# Changing a minibinder against a DUF4410 protein, step by step

The target is a DUF4410 domain-containing protein from Hydrogenophaga.

Target sequence: MVAPSVPTTRVAVLIQGAPGIQTSNDWHTFRAEWRTAFEASAASAGLAFAYFESEPPTQPAGTTLVRITVKDYRYLTSGARYGFGILTGNAFIDASAEFVELPSKRRLGAGQYATSSSAWQGIFSAMTDKQVAALSNEIVQDIRRK

Starting binder sequence: MELDLTEDKVVRLRELMERYARAEGADVHIEMMVRYRDAGGKPHIIFYSVLFTRADAREFLRAVRELQ

Backbone model:
Amino acid sequence: MVAPSVPTTRVAVLIQGAPGIQTSNDWHTFRAEWRTAFEASAASAGLAFAYFESEPPTQPAGTTLVRITVKDYRYLTSGARYGFGILTGNAFIDASAEFVELPSKRRLGAGQYATSSSAWQGIFSAMTDKQVAALSNEIVQDIRRK
Amino acid sequence: MELDLTEDKVVRLRELMERYARAEGADVHIEMMVRYRDAGGKPHIIFYSVLFTRADAREFLRAVRELQ
């Protein structure tokens, strides 16, 4: 990843899905959870945060746009494991991110990110909320690494 | 617990879980977040949730410490 011309002080996030992914019943809930996790990760890193539903308008200097494309995911909540969650497979996320400096639109780089969970002996606990938190922290650290 | 491992050590961790994990009589639940990078440099984060008896958990954790 290439260092930005202006040090990053603000993270703008856009989360899109590959064809077919955005029609899942839980897509909006999934994005909302990831948005919340990103906001927390950015705050912990001392960065301002903005979230967009589509390509953002002009942003101030010092903005790094993270354009996420979710290639595939499986959404599971903590409540699922308590009730009838006995049956289910693992939660996972497979995504790519493109990093763009704004307002110049200069491409800083790209990354591939994967998370999963695995239950051993029938217990499952690492749900989507933990996975989006971990991914958000990893991505923000990649931005700070410059 | 959080672990940063090489990919080959993730394989060893799975072997340890297979050896020591037990649902019958288990009273210890261990959750692990494991970070590694594959041969192409792609980061992976795996969450493991595993049940042990108290004795097996002690042995497992000792082995995990040696793995690092």
């Amino acid at each position: 990843m290439v260092a930005p011309s202006v040090p990053t002080t603000r993270v703008a996030v856009l989360i899109q899905g590959a064809p077919g992914i955005q029609t899942s019943n839980d897509w909006h809930t999934f994005r909302a959870e990831w948005r919340t996790a990103f906001e927390a990760s950015a705050a912990s890193a001392g960065l301002a945060f903005a979230y967009f539903e589509s390509e953002p308008p002009t942003q101030p200097a010092g903005t790094t746009l993270v354009r996420i494309t979710v290639k595939d995911y499986r959404y599971l909540t903590s409540g699922a494991r308590y009730g009838f969650g006995i049956l289910t497979g693992n939660a996972f996320i497979d995504a790519s991110a493109e990093f763009v400096e704004l307002p110049s639109k200069r491409r800083l780089g790209a990354g591939q990110y994967a998370t999963s969970s695995s239950a051993w002996q029938g217990i499952f606990s690492a749900m989507t909320d933990k996975q989006v938190a971990a991914l958000s922290n990893e991505i923000v650290q990649d931005i700070r690494r410059k | 617990m959080e672990l940063d491992l090489t990919e080959d050590k993730v394989v060893r961790l799975r072997e340890l879980m297979e050896r020591y994990a037990r649902a019958e009589g288990a009273d210890v639940h261990i959750e692990m977040m494991v970070r590694y990078r594959d041969a192409g440099g792609k980061p992976h984060i795996i969450f493991y949730s595993v049940l042990f008896t108290r004795a097996d958990a002690r042995e497992f954790l000792r082995a995990v410490r040696e793995l690092q």

Every structure and effect described here comes from a computer prediction of the interface, not from measurement.

## Step 1

Q: What does D8E, in the binder's first helix, do to the starting design?

A: It is predicted to be harmless. Glutamate keeps the negative charge and adds a little reach, but neither residue holds a steady contact with the target. The starting sequence remains the working design.

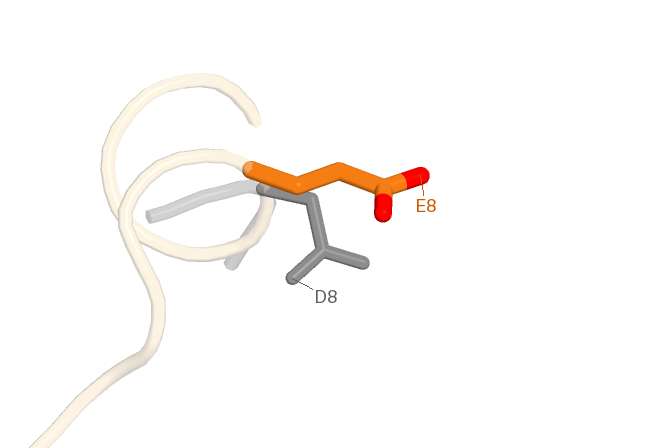
D8E, with no target residue near enough to draw; close-ups show the old side chain in gray, the new one in orange and target residues in blue. The close-ups each come from a single predicted structure, whose polar contacts are dashed; the text goes by what most predictions agree on, which may be fewer bonds.

## Step 2

Q: How does K42W, in the binder's third strand, fare?

A: There is no predicted gain or loss. The lysine forms a salt bridge with target D94 and rests against Q112, but also lies near the positive K71. Tryptophan gives up both the attraction and the repulsion and lies along target A110, G111 and Q112, so the effects may cancel. The change is not kept.

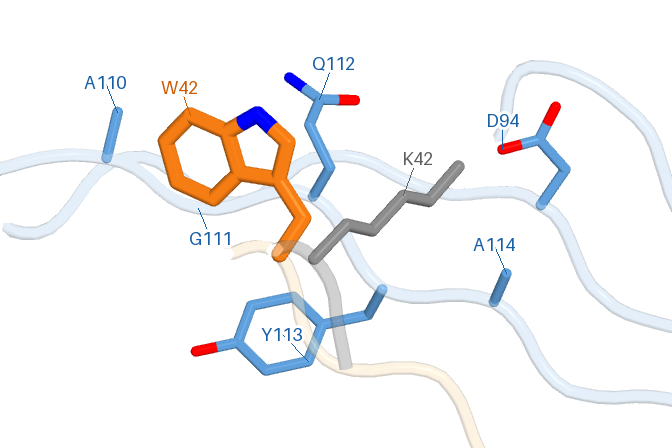
K42W beside target D94 and the stretch from A110 to A114.

## Step 3

Q: What happens with E18M/A21Y/H44V/Y48N?

A: The result is a large predicted loss. In the working design, E18 and Y48 both lean on target W120, and Y48 also meets target S118, while binder A21 and H44 make only glancing contact. The variant cannot be placed reliably on the target. Disturbing the cover around W120 is a plausible cause, though no single change can be blamed.

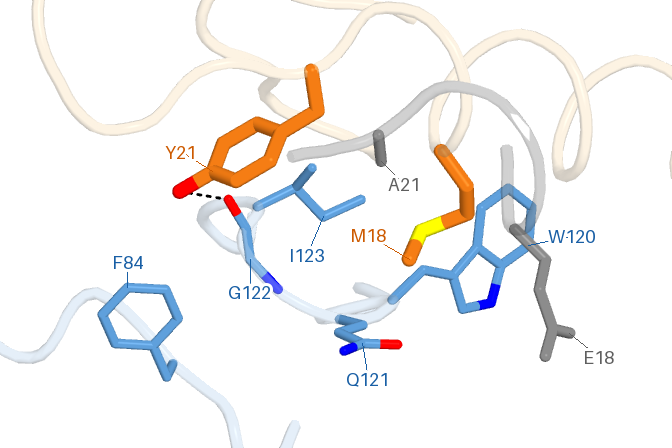
A21Y and E18M with target F84, W120, Q121, G122 and I123.

## Step 4

Q: Does removing one carbon from the binder, with I45V, make a difference?

A: Yes, it is predicted to be harmful. Binder I45 pairs its backbone with target A114 and S116, as neighboring strands do in a sheet, and its side chain touches target T115 and A134. The valine variant's position is uncertain, but the shorter side chain may fill the space between the target's strand and helix less well. Isoleucine stays.

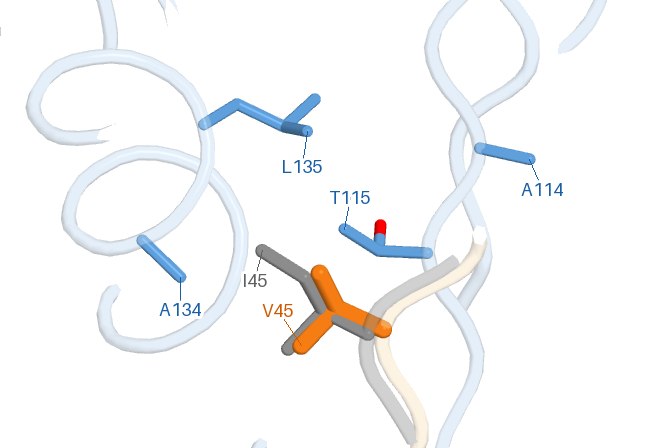
I45V among target A114, T115, A134 and L135.

## Step 5

Q: What comes of E31D/R37L/I46W/L51F?

A: A large loss is predicted, and the set is dropped. Binder E31 and R37 form salt bridges with target K130 and E138, respectively, while L51 rests on target I123 and I46 grazes target S116. Shortening one charged side chain and neutralizing the other could undo both bridges, and the new rings might crowd the interface. With no dependable model of the complex, these remain guesses.

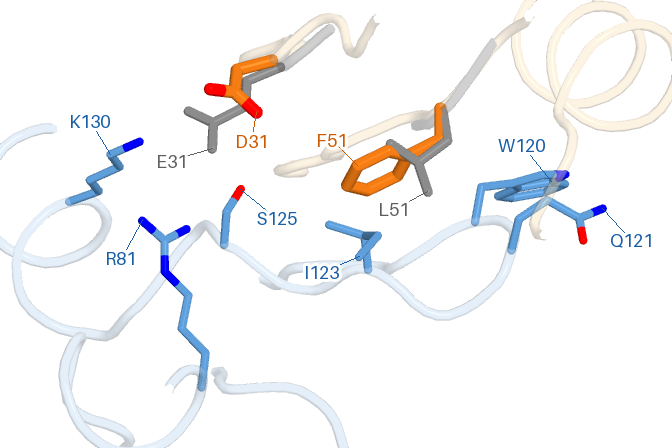
L51F and E31D, with the variant laid onto the earlier design's pose, near target W120, I123, S125 and K130.

## Step 6

Q: How does the binder respond to E31G/R35Y/I45V/V50L?

A: The combination is predicted to be very harmful. No clear binding arrangement emerges. I45V is already unfavorable alone, and glycine at binder position 31 cannot form the salt bridge to target K130 and may loosen the second strand. Replacing binder V50, which touches target W120, or R35, which skims target E138, may add to the cost.

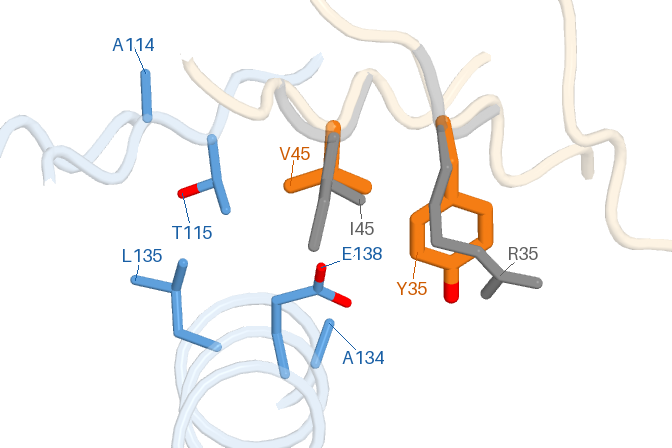
I45V and R35Y, with the variant laid onto the earlier design's pose, near target T115, A134, L135 and E138.

## Step 7

Q: What is the effect of E18D/R22M/A23V/I45V?

A: It brings a predicted loss. Before the changes, binder E18 contacts target W120, while A23 and, more faintly, R22 contact target Q121. The new contacts are too uncertain to describe. Since I45V alone gives a similar outcome, this step says little about the other three changes.

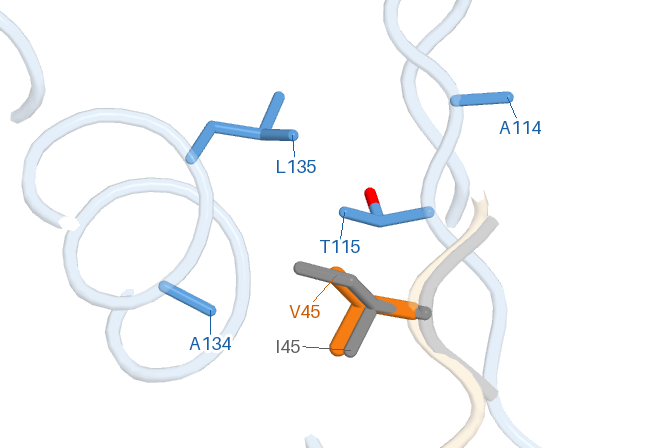
I45V with target A114, T115, A134 and L135 around it.

## Step 8

Q: What if L51A trims a side chain on the binder's third strand?

A: The change is predicted to be harmless. Leucine lies against target I123, which alanine hardly reaches, and binder S49 loses its backbone hydrogen bonds to target S118 and W120. This end of the strand appears to tolerate some loosening. The working design is still the starting one.

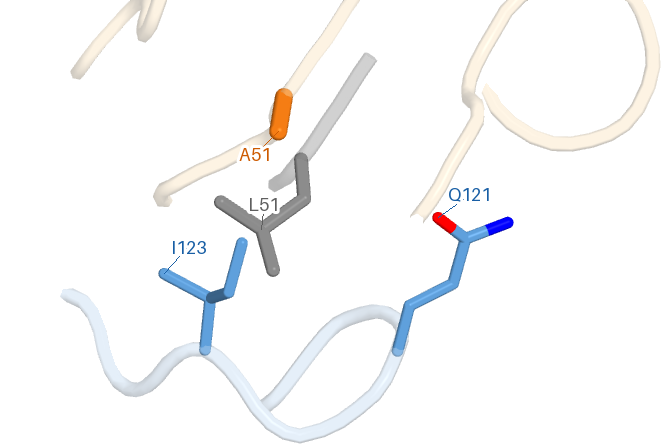
L51A next to target Q121 and I123.

## Step 9

Q: Where does F47K leave the binder?

A: It suffers a large predicted loss. Binder F47 pairs its backbone with target S116 and S118 and sets its ring among target S117, A126, K130, Q131 and A134. The lysine variant finds no trustworthy placement. A flexible, charged chain is probably a poor substitute for a broad nonpolar ring, particularly beside the target's own K130.

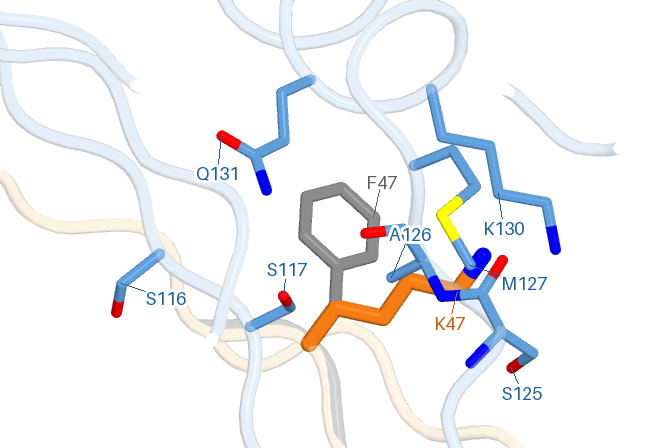
F47K, with the variant laid onto the earlier design's pose, among target S117, A126, K130 and Q131.

## Step 10

Q: What happens with V11R/M17Y/E18N/A23R?

A: The result is a large predicted gain, and this variant becomes the working design. In a binder loop, A23 touches only target Q121, whereas R23 extends across W120, Q121 and I123 and hydrogen bonds to the Q121 backbone. Binder Y17 takes over methionine's contact with target W120, bringing one aromatic ring to another. Binder N18 makes less contact with W120 than glutamate does, and position 11 has no steady contact either way.

Elsewhere, binder F47 gains backbone hydrogen bonds to target S118 and S125. R23 and Y17 look like the main contributors, but the four changes arrive together and their shares cannot be separated.

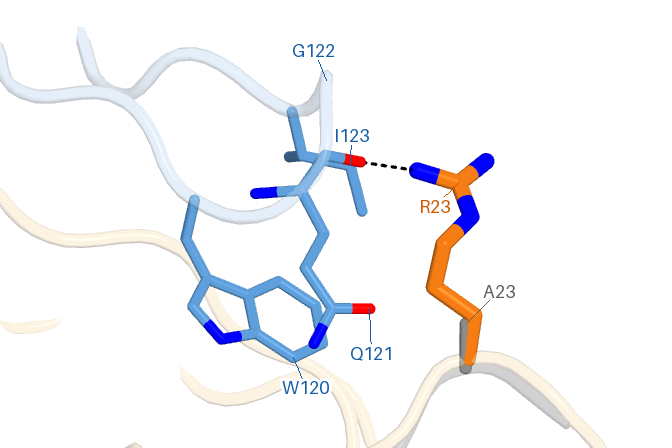
A23R, with the old binder laid onto the new pose, beside target W120, Q121, G122 and I123.

## Step 11

Q: How does P43S, in the binder's third strand, fare?

A: It is predicted to be helpful and joins the working design. Proline simply rests against target Q112, whereas serine forms backbone hydrogen bonds with target Q112 and A114 and contacts Y113. Proline has no backbone NH to donate and restricts strand geometry, so removing it probably lets the pairing run further. Neighboring binder K42 also gains contact with target Q112 and Y113, although R23 loses some contact with the target loop.

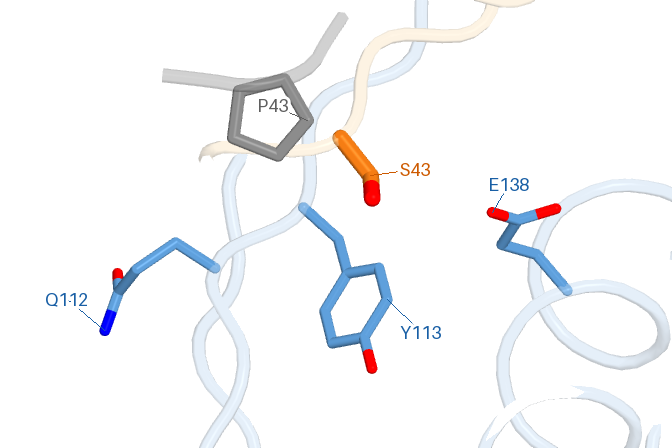
P43S with target Q112, Y113 and E138.

## Step 12

Q: What does R35Y/K42F/I46E/F47Y do?

A: It is predicted to be very harmful. Binder F42 loses lysine's salt bridge to target D94 and its contacts with Y113 and A114. Binder Y47 keeps the backbone pairing but trades target Q131 and A134 for S117 and S125, perhaps because its hydroxyl fits poorly against the helix. Binder positions 35 and 46 stay at the fringe, making 42 and 47 the likelier causes.

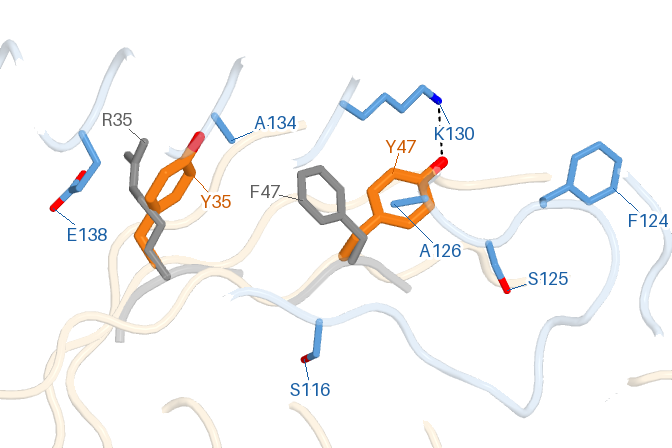
F47Y and R35Y near target S125, A126, K130, A134 and E138.

## Step 13

Q: How does A21T/E31W/M33A/R37L compare with the working design?

A: It shows a large predicted loss. Binder W31 only brushes the target, where glutamate has a salt bridge with target K130. Binder T21 loses alanine's contact with target W120, and Y17 leaves that ring too. Binder positions 33 and 37 fall out of contact. Any relief from removing R37 near the positive target R145 seems to be outweighed.

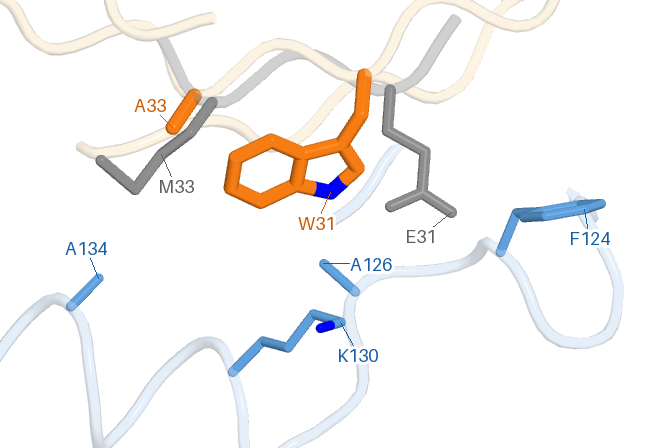
E31W and M33A with target F124, A126, K130 and A134.

## Step 14

Q: What follows from F47N alone?

A: A large loss is predicted. Asparagine preserves the backbone hydrogen bonds to target S116 and S118, but the small polar side chain touches only target A126, giving up K130, Q131 and A134. Because the pairing survives, this step suggests that the ring's fit against the target helix matters in its own right. F47 stays.

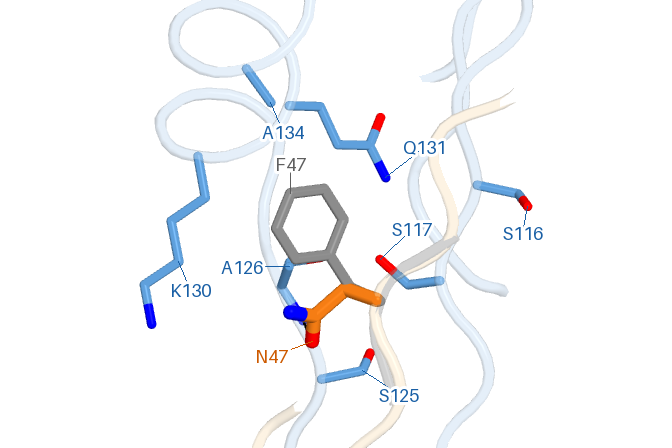
F47N among target S116, A126, K130, Q131 and A134.

## Step 15

Q: Does L51V make a difference?

A: Hardly any, as it is predicted to be harmless. The binder's leucine reaches both target W120 and I123, while valine keeps only W120. As with alanine in step 8, close contact between this position and I123 seems dispensable. The working design retains leucine.

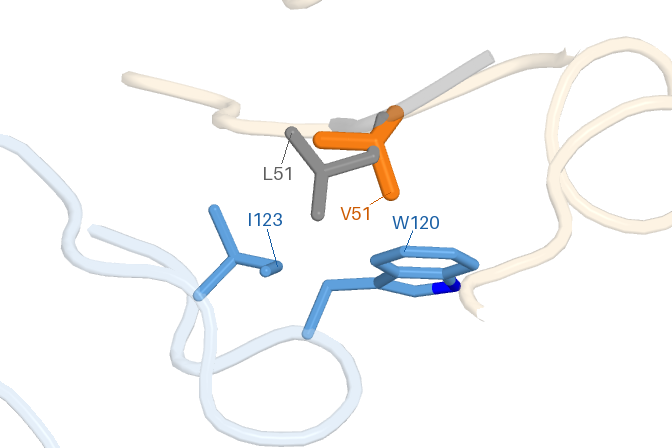
L51V beside target W120 and I123.

## Step 16

Q: What if S43R puts a positive charge on the binder's third strand?

A: The predicted effect is neutral, and serine stays. Arginine keeps the backbone bonds to target Q112 and A114 and adds salt bridges with target E138 and D142, but also approaches the positive R145. That repulsion, or the cost of drawing charges out of water, may offset the bridges. Two such different residues faring alike suggests that the backbone is what counts here.

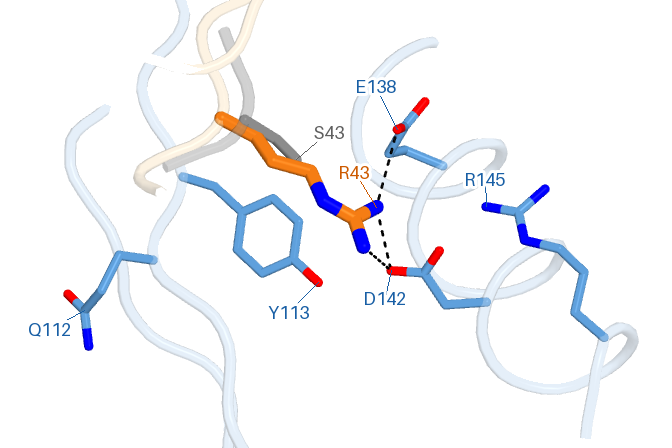
S43R with target Q112, Y113, E138, D142 and R145.

## Step 17

Q: What is the outcome of N18S/A21G/K42E/F47Y?

A: The set is predicted to be very harmful. The binder sits differently, with Y47 pairing to target A114 and S116 instead of S116 and S118, a slip of two residues along the strand. Binder S18 and G21 lose touch with target W120, and reversing the charge at position 42 removes the salt bridge to target D94. Which change drives the slip is unresolved.

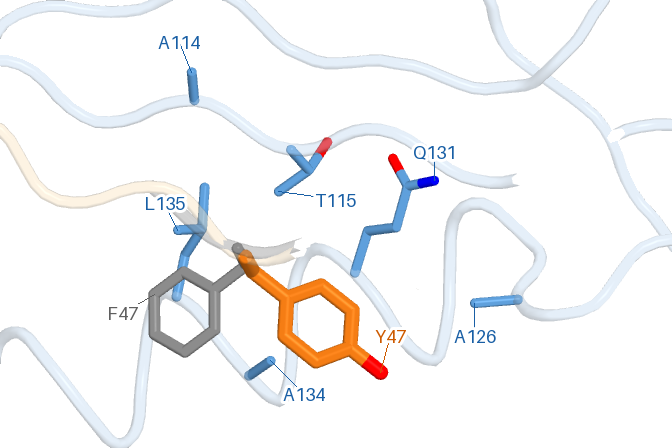
F47Y, with the old binder laid onto the new pose, near target A114, T115, A126, Q131 and A134.

## Step 18

Q: How does the binder respond to R22K/E31L/I45A/F47V?

A: It takes a large predicted loss. The variant's placement is unreliable, so only the old contacts offer clues. Binder I45 and F47 both reach target A134, and shrinking them together probably leaves a gap against that helix. Leucine also cannot replace binder E31 in its salt bridge with target K130. Binder R22 only grazes target W120, so R22K is a less likely cause.

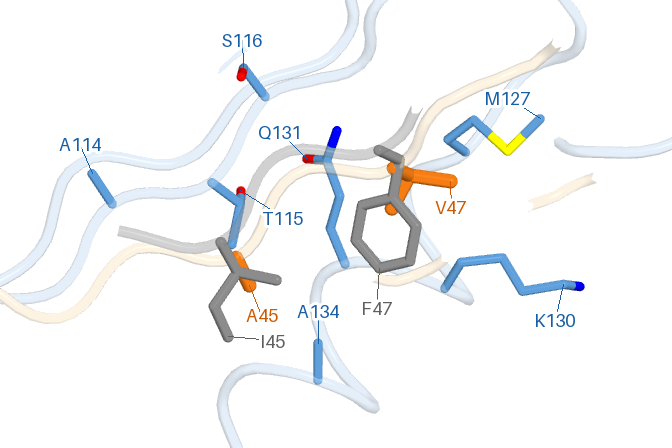
F47V and I45A among target T115, S116, K130, Q131 and A134.

## Step 19

Q: What comes of R23Y/R35K/F47L/Y48S?

A: There is a predicted loss. Binder L47 still touches target A126, K130 and Q131, but loses A134 and the backbone bond to S118. Binder Y23 meets target F124 and lacks arginine's hydrogen bond to target Q121, while S48 makes only faint contacts. Binder Y17 and A21 also leave target W120. A new salt bridge from binder K35 to target E138 apparently cannot compensate, and the set is not kept.

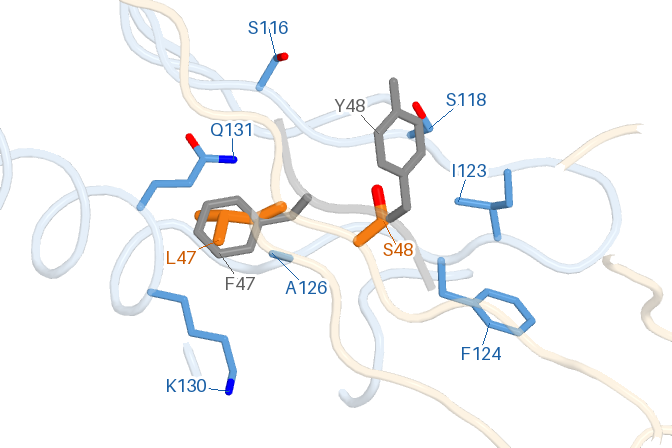
F47L and Y48S near target S118, I123, F124, A126, K130 and Q131.

## What this target wants from a binder

The best design carries V11R/M17Y/E18N/A23R from step 10 and P43S from step 11, for a large predicted gain over the start and a confidently modelled interface.

Final binder sequence: MELDLTEDKVRRLRELYNRYARREGADVHIEMMVRYRDAGGKSHIIFYSVLFTRADAREFLRAVRELQ

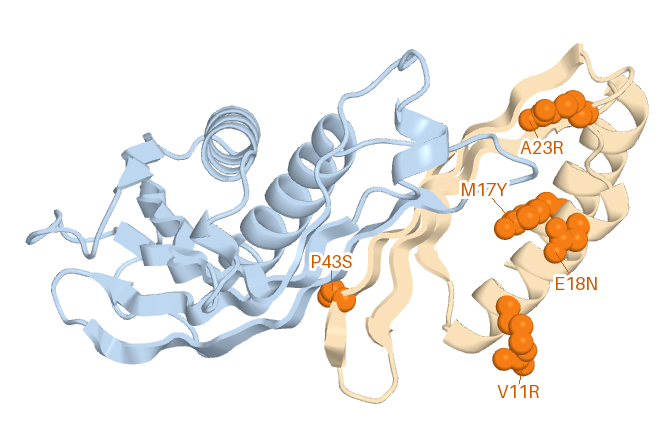
The whole final complex, with the target in pale blue, the binder in pale orange and side chains that differ from the start as orange spheres.

The predictions favor a binder strand that pairs with target Q112 through S118, using the backbone at positions 43, 45 and 47. Position 43 does better without proline, with serine and arginine serving about equally. Positions 45 and 47 call for substantial nonpolar side chains that reach the target helix at A134. Isoleucine outperforms valine at 45, and every variant that replaces phenylalanine at 47 fares worse, with lysine and asparagine each very costly alone.

They also favor covering the target loop from W120 to I123, as binder Y17, A21 and R23 do, and keeping the salt bridges from binder E31 to target K130 and from binder K42 to target D94. That evidence comes from grouped changes and is less certain, and tryptophan can stand in for K42 in the starting design. Position 51 tolerates smaller nonpolar residues. The changes to avoid are those that shrink positions 45 and 47, put a polar group at 47, or uncover target W120, even when they add a salt bridge elsewhere.